# Worked Steps at a Binder Interface on a PqqD Family Peptide Chaperone

Target, the HPr-rel-A system PqqD family peptide chaperone from Accumulibacter sp.: MGDAAREENLCVSRAAASSGLLWRSWEDDLYIVHQASSAETHVFNGPTAAILRLLDDRPLALDNLKTHVEEALGAQRGDLAEADFYFAVHRLDELGLIECVQAADDVR

Starting design, a 79-residue minibinder: MERRYEVAGVEIDQRLTVDDDGYYILELVLRPADDEEEPIRVSFDANDPEAFRRVAEIFSDGSPEFVRAVEELYELGRR

Predicted complex (target, then binder):
Amino acid sequence: MGDAAREENLCVSRAAASSGLLWRSWEDDLYIVHQASSAETHVFNGPTAAILRLLDDRPLALDNLKTHVEEALGAQRGDLAEADFYFAVHRLDELGLIECVQAADDVR
Amino acid sequence: MERRYEVAGVEIDQRLTVDDDGYYILELVLRPADDEEEPIRVSFDANDPEAFRRVAEIFSDGSPEFVRAVEELYELGRR
Repeated sequence: MGDAAREENLCVSRAAASSGLLWRSWEDDLYIVHQASSAETHVFNGPTAAILRLLDDRPLALDNLKTHVEEALGAQRGDLAEADFYFAVHRLDELGLIECVQAADDVR
Repeated sequence: MERRYEVAGVEIDQRLTVDDDGYYILELVLRPADDEEEPIRVSFDANDPEAFRRVAEIFSDGSPEFVRAVEELYELGRR
């Protein structure tokens, strides 16, 4: 039926370049993040920063990540627009801070 | 859209663009007063007007703490 749905078992993890990130919070909902590998500095909003922090210790399934972000922000399920969430994921991937890979069967 | 202004003695070149997908990209180049220091580049990717307004408020208030925080992170990242 829908083969694309079976290929969406993606797992999100911190990329190697993000192991040396330097952080400074600003007014509770903005975060100044310096990526030493590129010598670039970024300002991320709460959802984007939450993605990075949630991945500090382990990979997470993409299907669950949005809900984890909403919980970390103290938001209700569904409060984060899906387009805003996927924008944040794609930007972090483009910046080389996260990786999206096919999940092994044992990742939750 | 380009603007130039000064915060805490640091000259800032600000450029706002909208990409093909309709996302706002704000780029700042911070030029320290010391000519021997290289400019610092900061980017904001915002997909909503509130994030853009928050950036404008940071700079309209002339917050030297924000500029100092950026400079400190950049220096720490060098060594």

The target site combines strands and a helix. Its strands offer greasy and aromatic residues (L22, W23, W26, L30, I32, V43) beside polar or charged ones (R24, D29, H34, T41, N45), while its helix offers F87 between charged D84, R91 and E94. The binder answers with two strands and two helices. In the starting design, strand 4 pairs with the target through backbone hydrogen bonds from S43 to T41 and V43, and both helices cover W26.

All structures and outcomes here are computed, not measured: a model judges predicted interfaces. Each step starts from the best design so far.

## The strands facing F87

Problem: In strand 3, Y23N swaps a large aromatic for a small polar side chain. In strand 4, A46S adds a hydroxyl. What does the pair do?

Solution: The pair is predicted to improve binding, and both mutations are carried forward. The binder's N23 still packs on the target's F87, as Y23 did, and S46 now grazes it. D45 stops packing on F87, while V55 gains L30. These contacts don't clearly explain the gain, and the two mutations aren't separated.

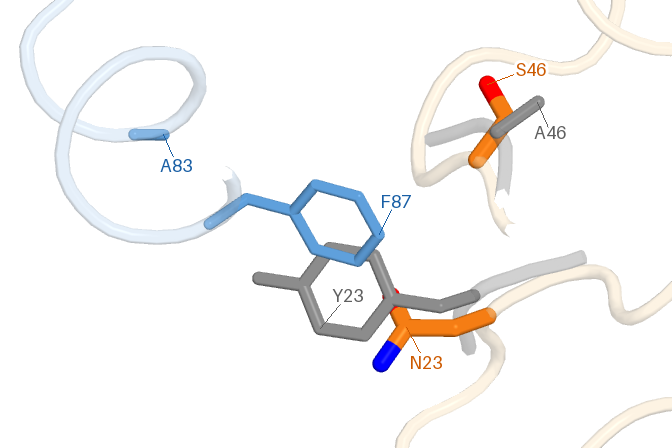
Close-up of Y23N and A46S, with old side chains in gray, new ones in orange and target residues A83 and F87 in blue. Dashes in these pictures mark polar contacts in a single prediction; only those that persist from model to model count as bonds in the text.

## The helices and the outer loop

Problem: I58V trims a greasy side chain in helix 1, and F66Y adds a hydroxyl to an aromatic ring in helix 2. Does binding change?

Solution: Predicted affinity stays about the same, so neither mutation is kept. V58 holds on to W26, as I58 did. Y66 also keeps W26 but gives up I32 and V43. V55 picks up V43 and F59 picks up W26, which may offset the loss.

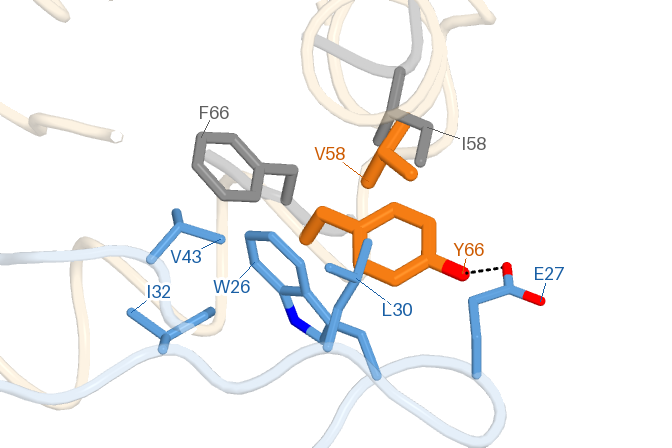
Close-up of I58V and F66Y, with target residues W26, E27, L30, I32 and V43.

Problem: D21R reverses a charge in a binder loop. What follows?

Solution: The mutation is predicted to make no real difference, and D21 stays. Neither side chain has a steady target contact, which fits the flat result.

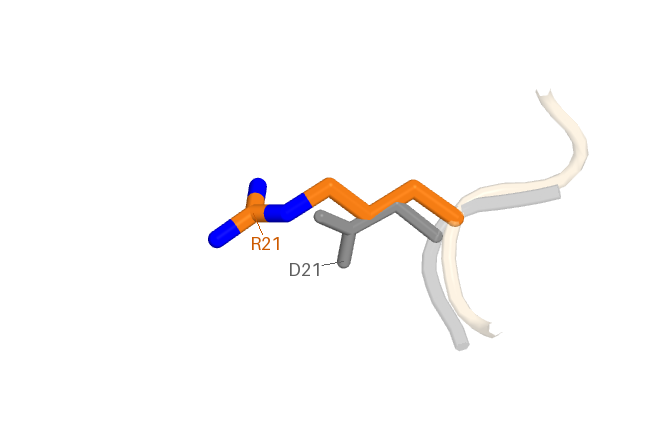
Close-up of D21R, with no target residue close enough to be drawn.

Problem: Near the end of helix 2, G77A adds a single methyl group. Is there room for it?

Solution: The mutant underperforms the best design so far in silico, and G77 stays. Glycine and alanine alike only brush the target's L22, H34 and A36, so the contacts leave the drop unexplained.

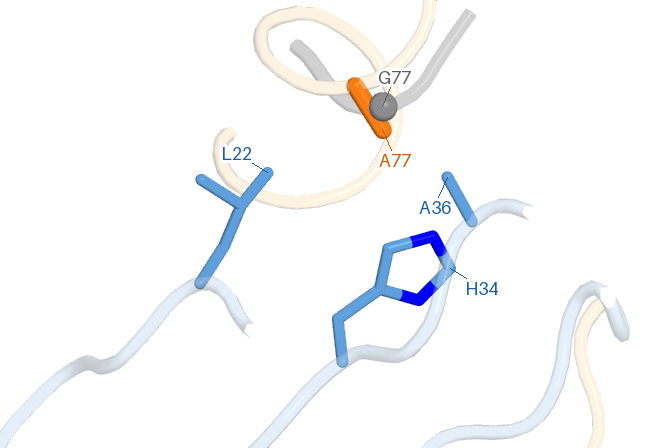
Close-up of G77A, with target residues L22, H34 and A36.

Problem: R54Q removes a positive charge from helix 1, while F66L replaces an aromatic with a smaller greasy side chain in helix 2. How does the pair fare?

Solution: Predicted affinity decreases, and both mutations are dropped. R54 forms salt bridges with the target's E27 and D29; neutral Q54 cannot, and only grazes E27 and L30. L66 loses F66's packing on W26, I32 and V43. The binder also shifts in its predicted placement. Either loss could matter, and this step can't divide the blame.

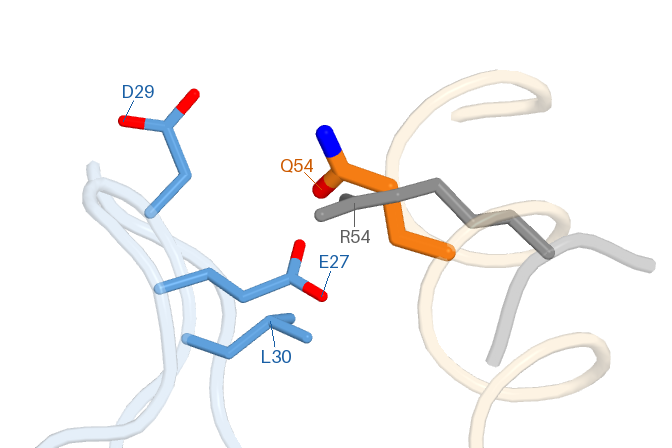
Close-up of R54Q, with target residues E27, D29 and L30.

## Strand 4 beside R91 and E94

Problem: D45M replaces an acidic side chain in strand 4 with a long, greasy one. Is the trade worthwhile?

Solution: The mutation outperforms the best design so far in silico and is carried forward. D45 has a salt bridge with the target's R91 but sits close to E94, which is also negative. M45 gives up the salt bridge, packs on both F87 and R91, and removes the like charge. That exchange probably accounts for the gain, even though R54 loses its salt bridge with E27 and E65 its packing on W26.

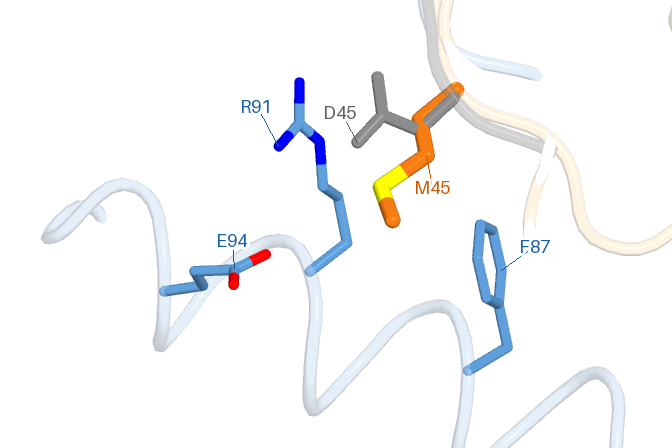
Close-up of D45M, with target residues F87, R91 and E94.

## The helix faces over W26 and I32

Problem: F59G strips the side chain from a helix 1 position, and E72K reverses a charge in helix 2. What happens?

Solution: The pair is predicted to impair binding, so F59 and E72 remain. F59 packs on W26, and G59 has nothing to replace that. E72 forms a salt bridge with the target's R24, whereas K72, also positive, has no steady contact. Both losses plausibly hurt, but their shares are unknown.

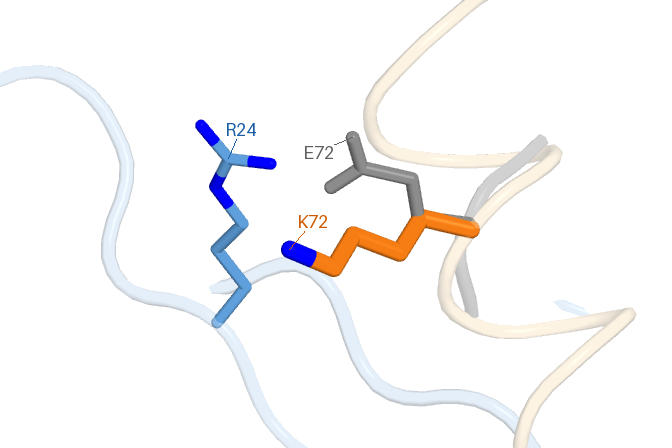
Close-up of E72K, with target residue R24.

Problem: F59W enlarges the aromatic side chain at the same helix 1 position. Does size help?

Solution: Predicted affinity barely moves, and F59 is retained. W59 keeps the packing on W26 and adds V43, yet the extra contact brings no clear benefit. Phenylalanine may already fill this role well enough.

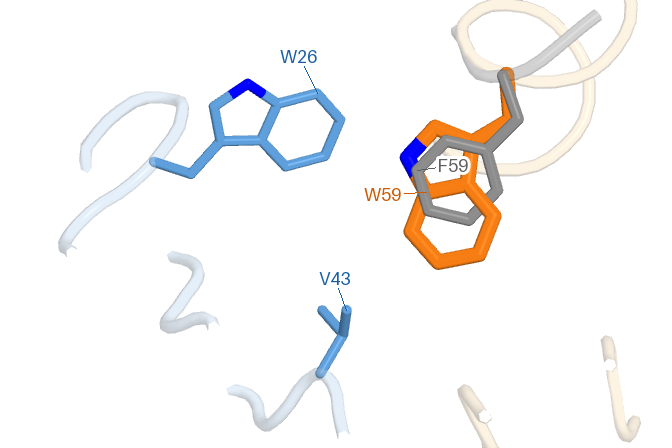
Close-up of F59W, with target residues W26 and V43.

Problem: F44L makes a strand 4 side chain smaller and no longer aromatic, and F66K puts a charge in helix 2. What is the combined effect?

Solution: Predicted affinity falls sharply, and both mutations are rejected. L44 still packs on V43 and adds T41. K66, by contrast, loses all of F66's packing on W26, I32 and V43, and the predicted placement shifts. A charged side chain suits that greasy patch poorly, so K66 is the likelier culprit, though the pair doesn't prove it.

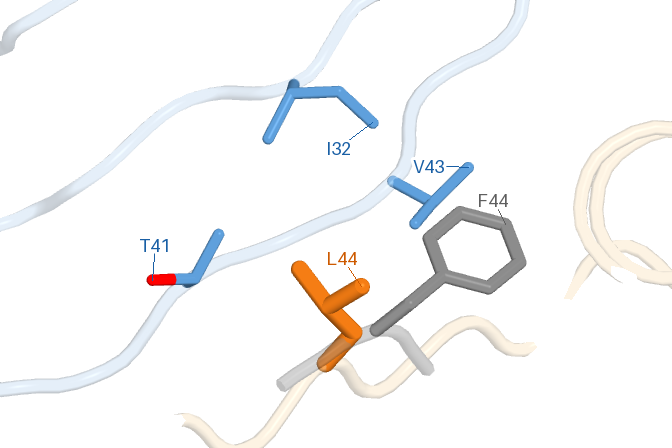
Close-up of F44L, with the old binder laid onto the new pose and target residues I32, T41 and V43.

Problem: L73Y puts a bulky aromatic where helix 2 carries a leucine. Can the site take it?

Solution: The mutation is predicted to impair binding severely, and L73 stays. L73 packs on the target's L22, R24, I32 and H34. With Y73 the model finds no placement it trusts, so there are no new contacts to read. The larger ring may simply not fit.

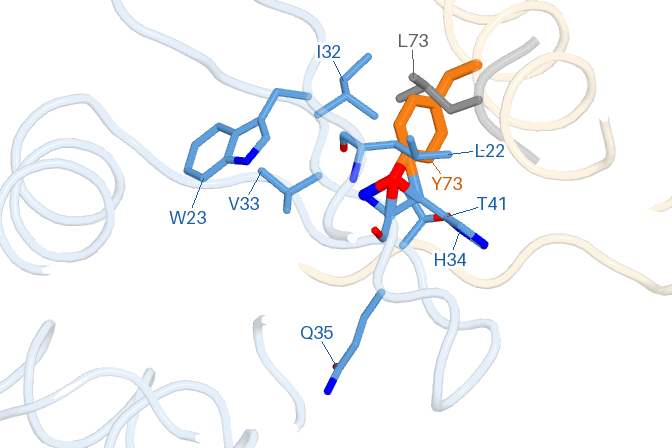
Close-up of L73Y, with target residues L22, W23, I32, V33, H34, Q35 and T41.

## The F87 side and the start of helix 1

Problem: M45Y brings an aromatic to strand 4, and N47M makes a polar loop residue greasy. Do they help?

Solution: The double mutant underperforms in silico, leaving M45 and N47 in place. Y45 keeps R91 but loses F87. M47 packs on A83, D84 and F87, but gives up N47's hydrogen bond to D84. Losing that polar partner may cost more than the added packing returns, although the two changes are not isolated.

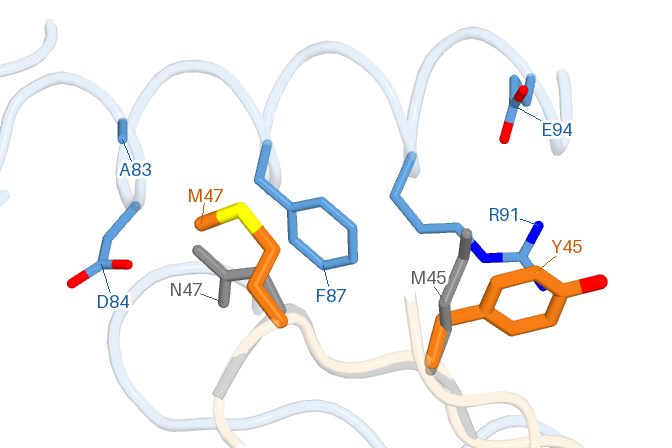
Close-up of M45Y and N47M, with target residues A83, D84, F87, R91 and E94.

Problem: A51E places a longer, acidic side chain early in helix 1. What does it do?

Solution: Predicted affinity increases, and E51 joins the best design so far. A51 has no steady target contact, while E51 forms a hydrogen bond to N45. A polar partner for that polar target residue likely explains the gain.

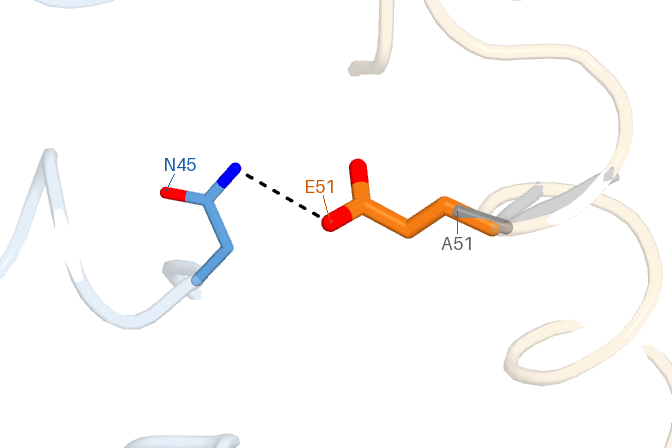
Close-up of A51E, with target residue N45.

## The helical core

Problem: S63P stiffens the loop between the helices, and L73R places a long positive side chain in helix 2. How does the design respond?

Solution: The pair is predicted to be far worse, and neither mutation is kept. S63 merely grazes W26, and P63 has no steady contact. R73 retains L22 and R24 and gains a hydrogen bond to the backbone of W23, but loses I32 and H34. A positive charge beside the target's R24 is probably unwelcome, though proline's share is unknown.

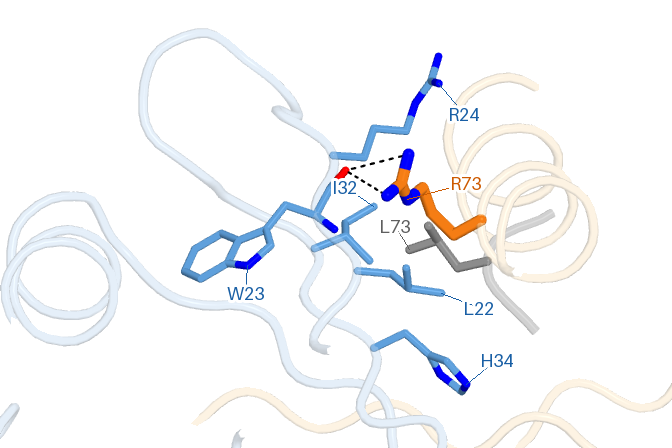
Close-up of L73R, with target residues L22, W23, R24, I32 and H34.

Problem: I58M gives helix 1 a longer, flexible greasy side chain, and F66H gives helix 2 a smaller, more polar aromatic. What is the result?

Solution: The pair outperforms the best design so far in silico, and both mutations are carried forward. I58 packs on E27 here, whereas M58 reaches W26 and L30. H66 keeps W26 but gives up I32. Better greasy packing by M58 is a reasonable explanation, though the pair leaves H66's share open.

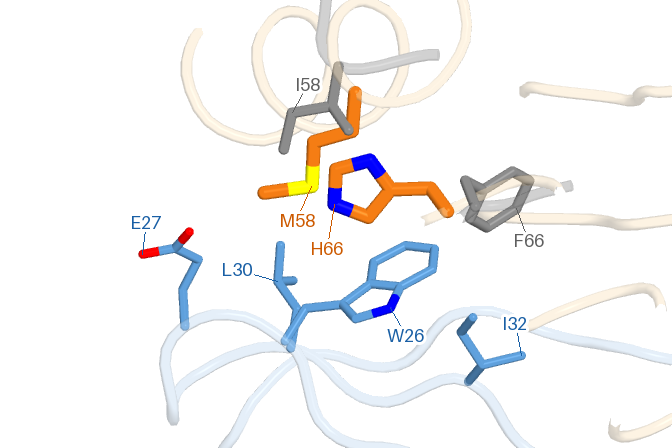
Close-up of I58M and F66H, with target residues W26, E27, L30 and I32.

## The loops and the rim of helix 2

Problem: D21R returns, now with E72I, which makes an acidic helix 2 position greasy. Does the combination work?

Solution: Predicted affinity decreases, so D21 and E72 stay. R21 gains a hydrogen bond to H90, and I72 packs on R24 and W26, where E72 only grazes R24. Meanwhile F59 and H66 lose W26, and V70 loses I32. The new contacts seem to come at the expense of established packing.

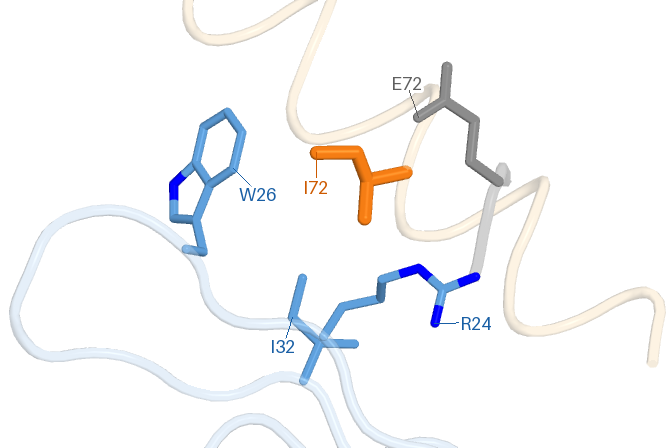
Close-up of E72I, with the old binder laid onto the new pose and target residues R24, W26 and I32.

Problem: N47P puts a rigid residue in the loop after strand 4, and F59W again enlarges the helix 1 aromatic. What changes?

Solution: The pair is predicted to impair binding, and both are set aside. P47 still packs on F87 but loses the hydrogen bond to D84, while W59 packs on W26 just as F59 does. The lost hydrogen bond is the clearest suspect.

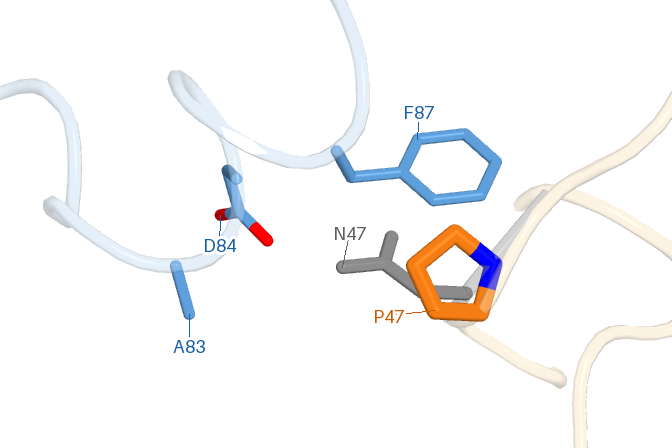
Close-up of N47P, with target residues A83, D84 and F87.

Problem: N47P now comes with A69F, which puts a large aromatic in helix 2. Does the added bulk pay?

Solution: The design underperforms in silico, and N47 and A69 remain. P47 again lacks the bond to D84. F69 packs on W26, I32 and V43, which A69 hardly reaches, but H66 loses W26 and V70 loses I32. The large ring may displace its neighbors, and the predicted placement shifts.

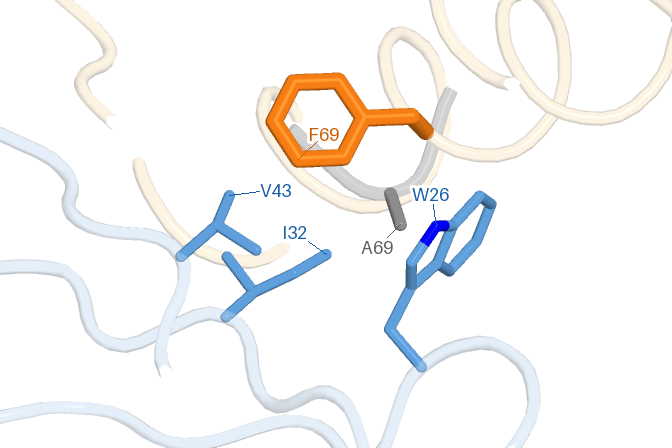
Close-up of A69F, with target residues W26, I32 and V43.

Problem: G77A is tried again, on a binder that has changed since. Is the answer different?

Solution: Predicted affinity decreases once more, and G77 is kept. Both residues graze L22, H34 and A36, so the contacts again give no reason.

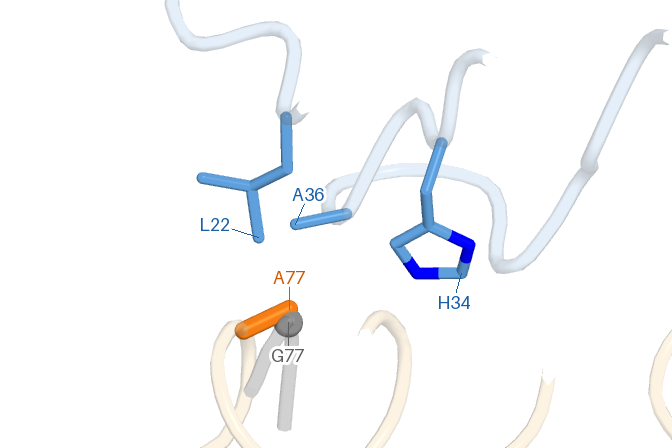
Close-up of G77A, with target residues L22, H34 and A36.

Problem: A69F is now paired with D21R. Does the new partner matter?

Solution: This pair, too, is predicted to impair binding, and the best design so far is unchanged. R21 only grazes H90. F69 gains W26, I32 and V43, while H66 again loses W26 and V70 loses I32. Crowding by F69 remains a plausible reason.

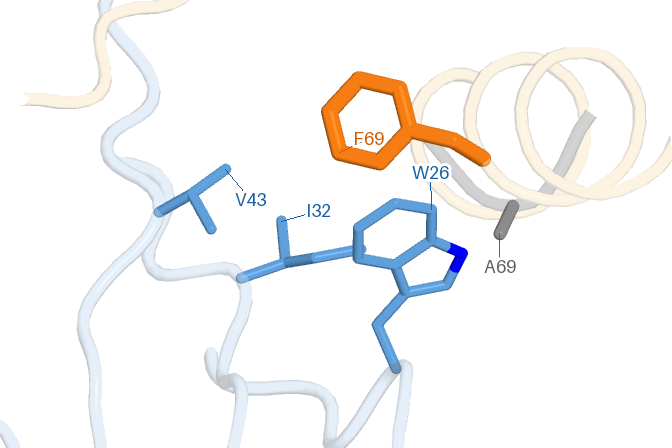
Close-up of A69F, with the old binder laid onto the new pose and target residues W26, I32 and V43.

## The whole interface

The overall best design carries Y23N, D45M, A46S, A51E, I58M and F66H, and its predicted binding is far better than the starting design's.

Final design: MERRYEVAGVEIDQRLTVDDDGNYILELVLRPADDEEEPIRVSFMSNDPEEFRRVAEMFSDGSPEHVRAVEELYELGRR

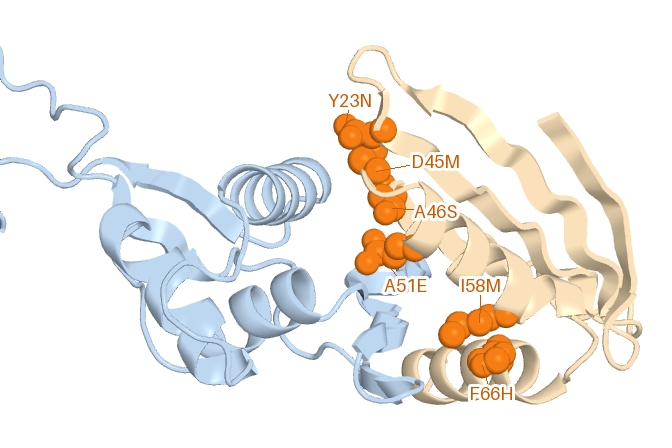
The whole final complex, with the target in pale blue, the binder in pale orange and the side chains that differ from the start as orange spheres.

## What this target wants from a binder

The predictions favor a greasy helical face over W26, L30 and I32. Leucine at 73 is central: tyrosine alone is far worse, and arginine is too, though paired with S63P. Position 66 seems to want an aromatic that keeps W26: histidine and tyrosine are tolerated or better, while leucine and lysine lose that contact in weaker pairs. Methionine suits 58, and phenylalanine suffices at 59, where tryptophan alone adds nothing.

Toward the target's helix, methionine at 45 packs on F87 and R91 without placing a negative charge near E94. Asparagine at 47 is worth keeping for its bond to D84, since every replacement loses it and ranks worse, always alongside another mutation. Glutamate at 51 gives N45 a polar partner, and arginine at 54 can pair with D29.

It seems wise to avoid bulk at 69, which fails in two different pairs, and even a methyl group at 77, which fails alone twice for no visible reason. Changes at 72 also look risky, though never tested alone. The broader lesson is that a new contact helps only if the packing around it survives.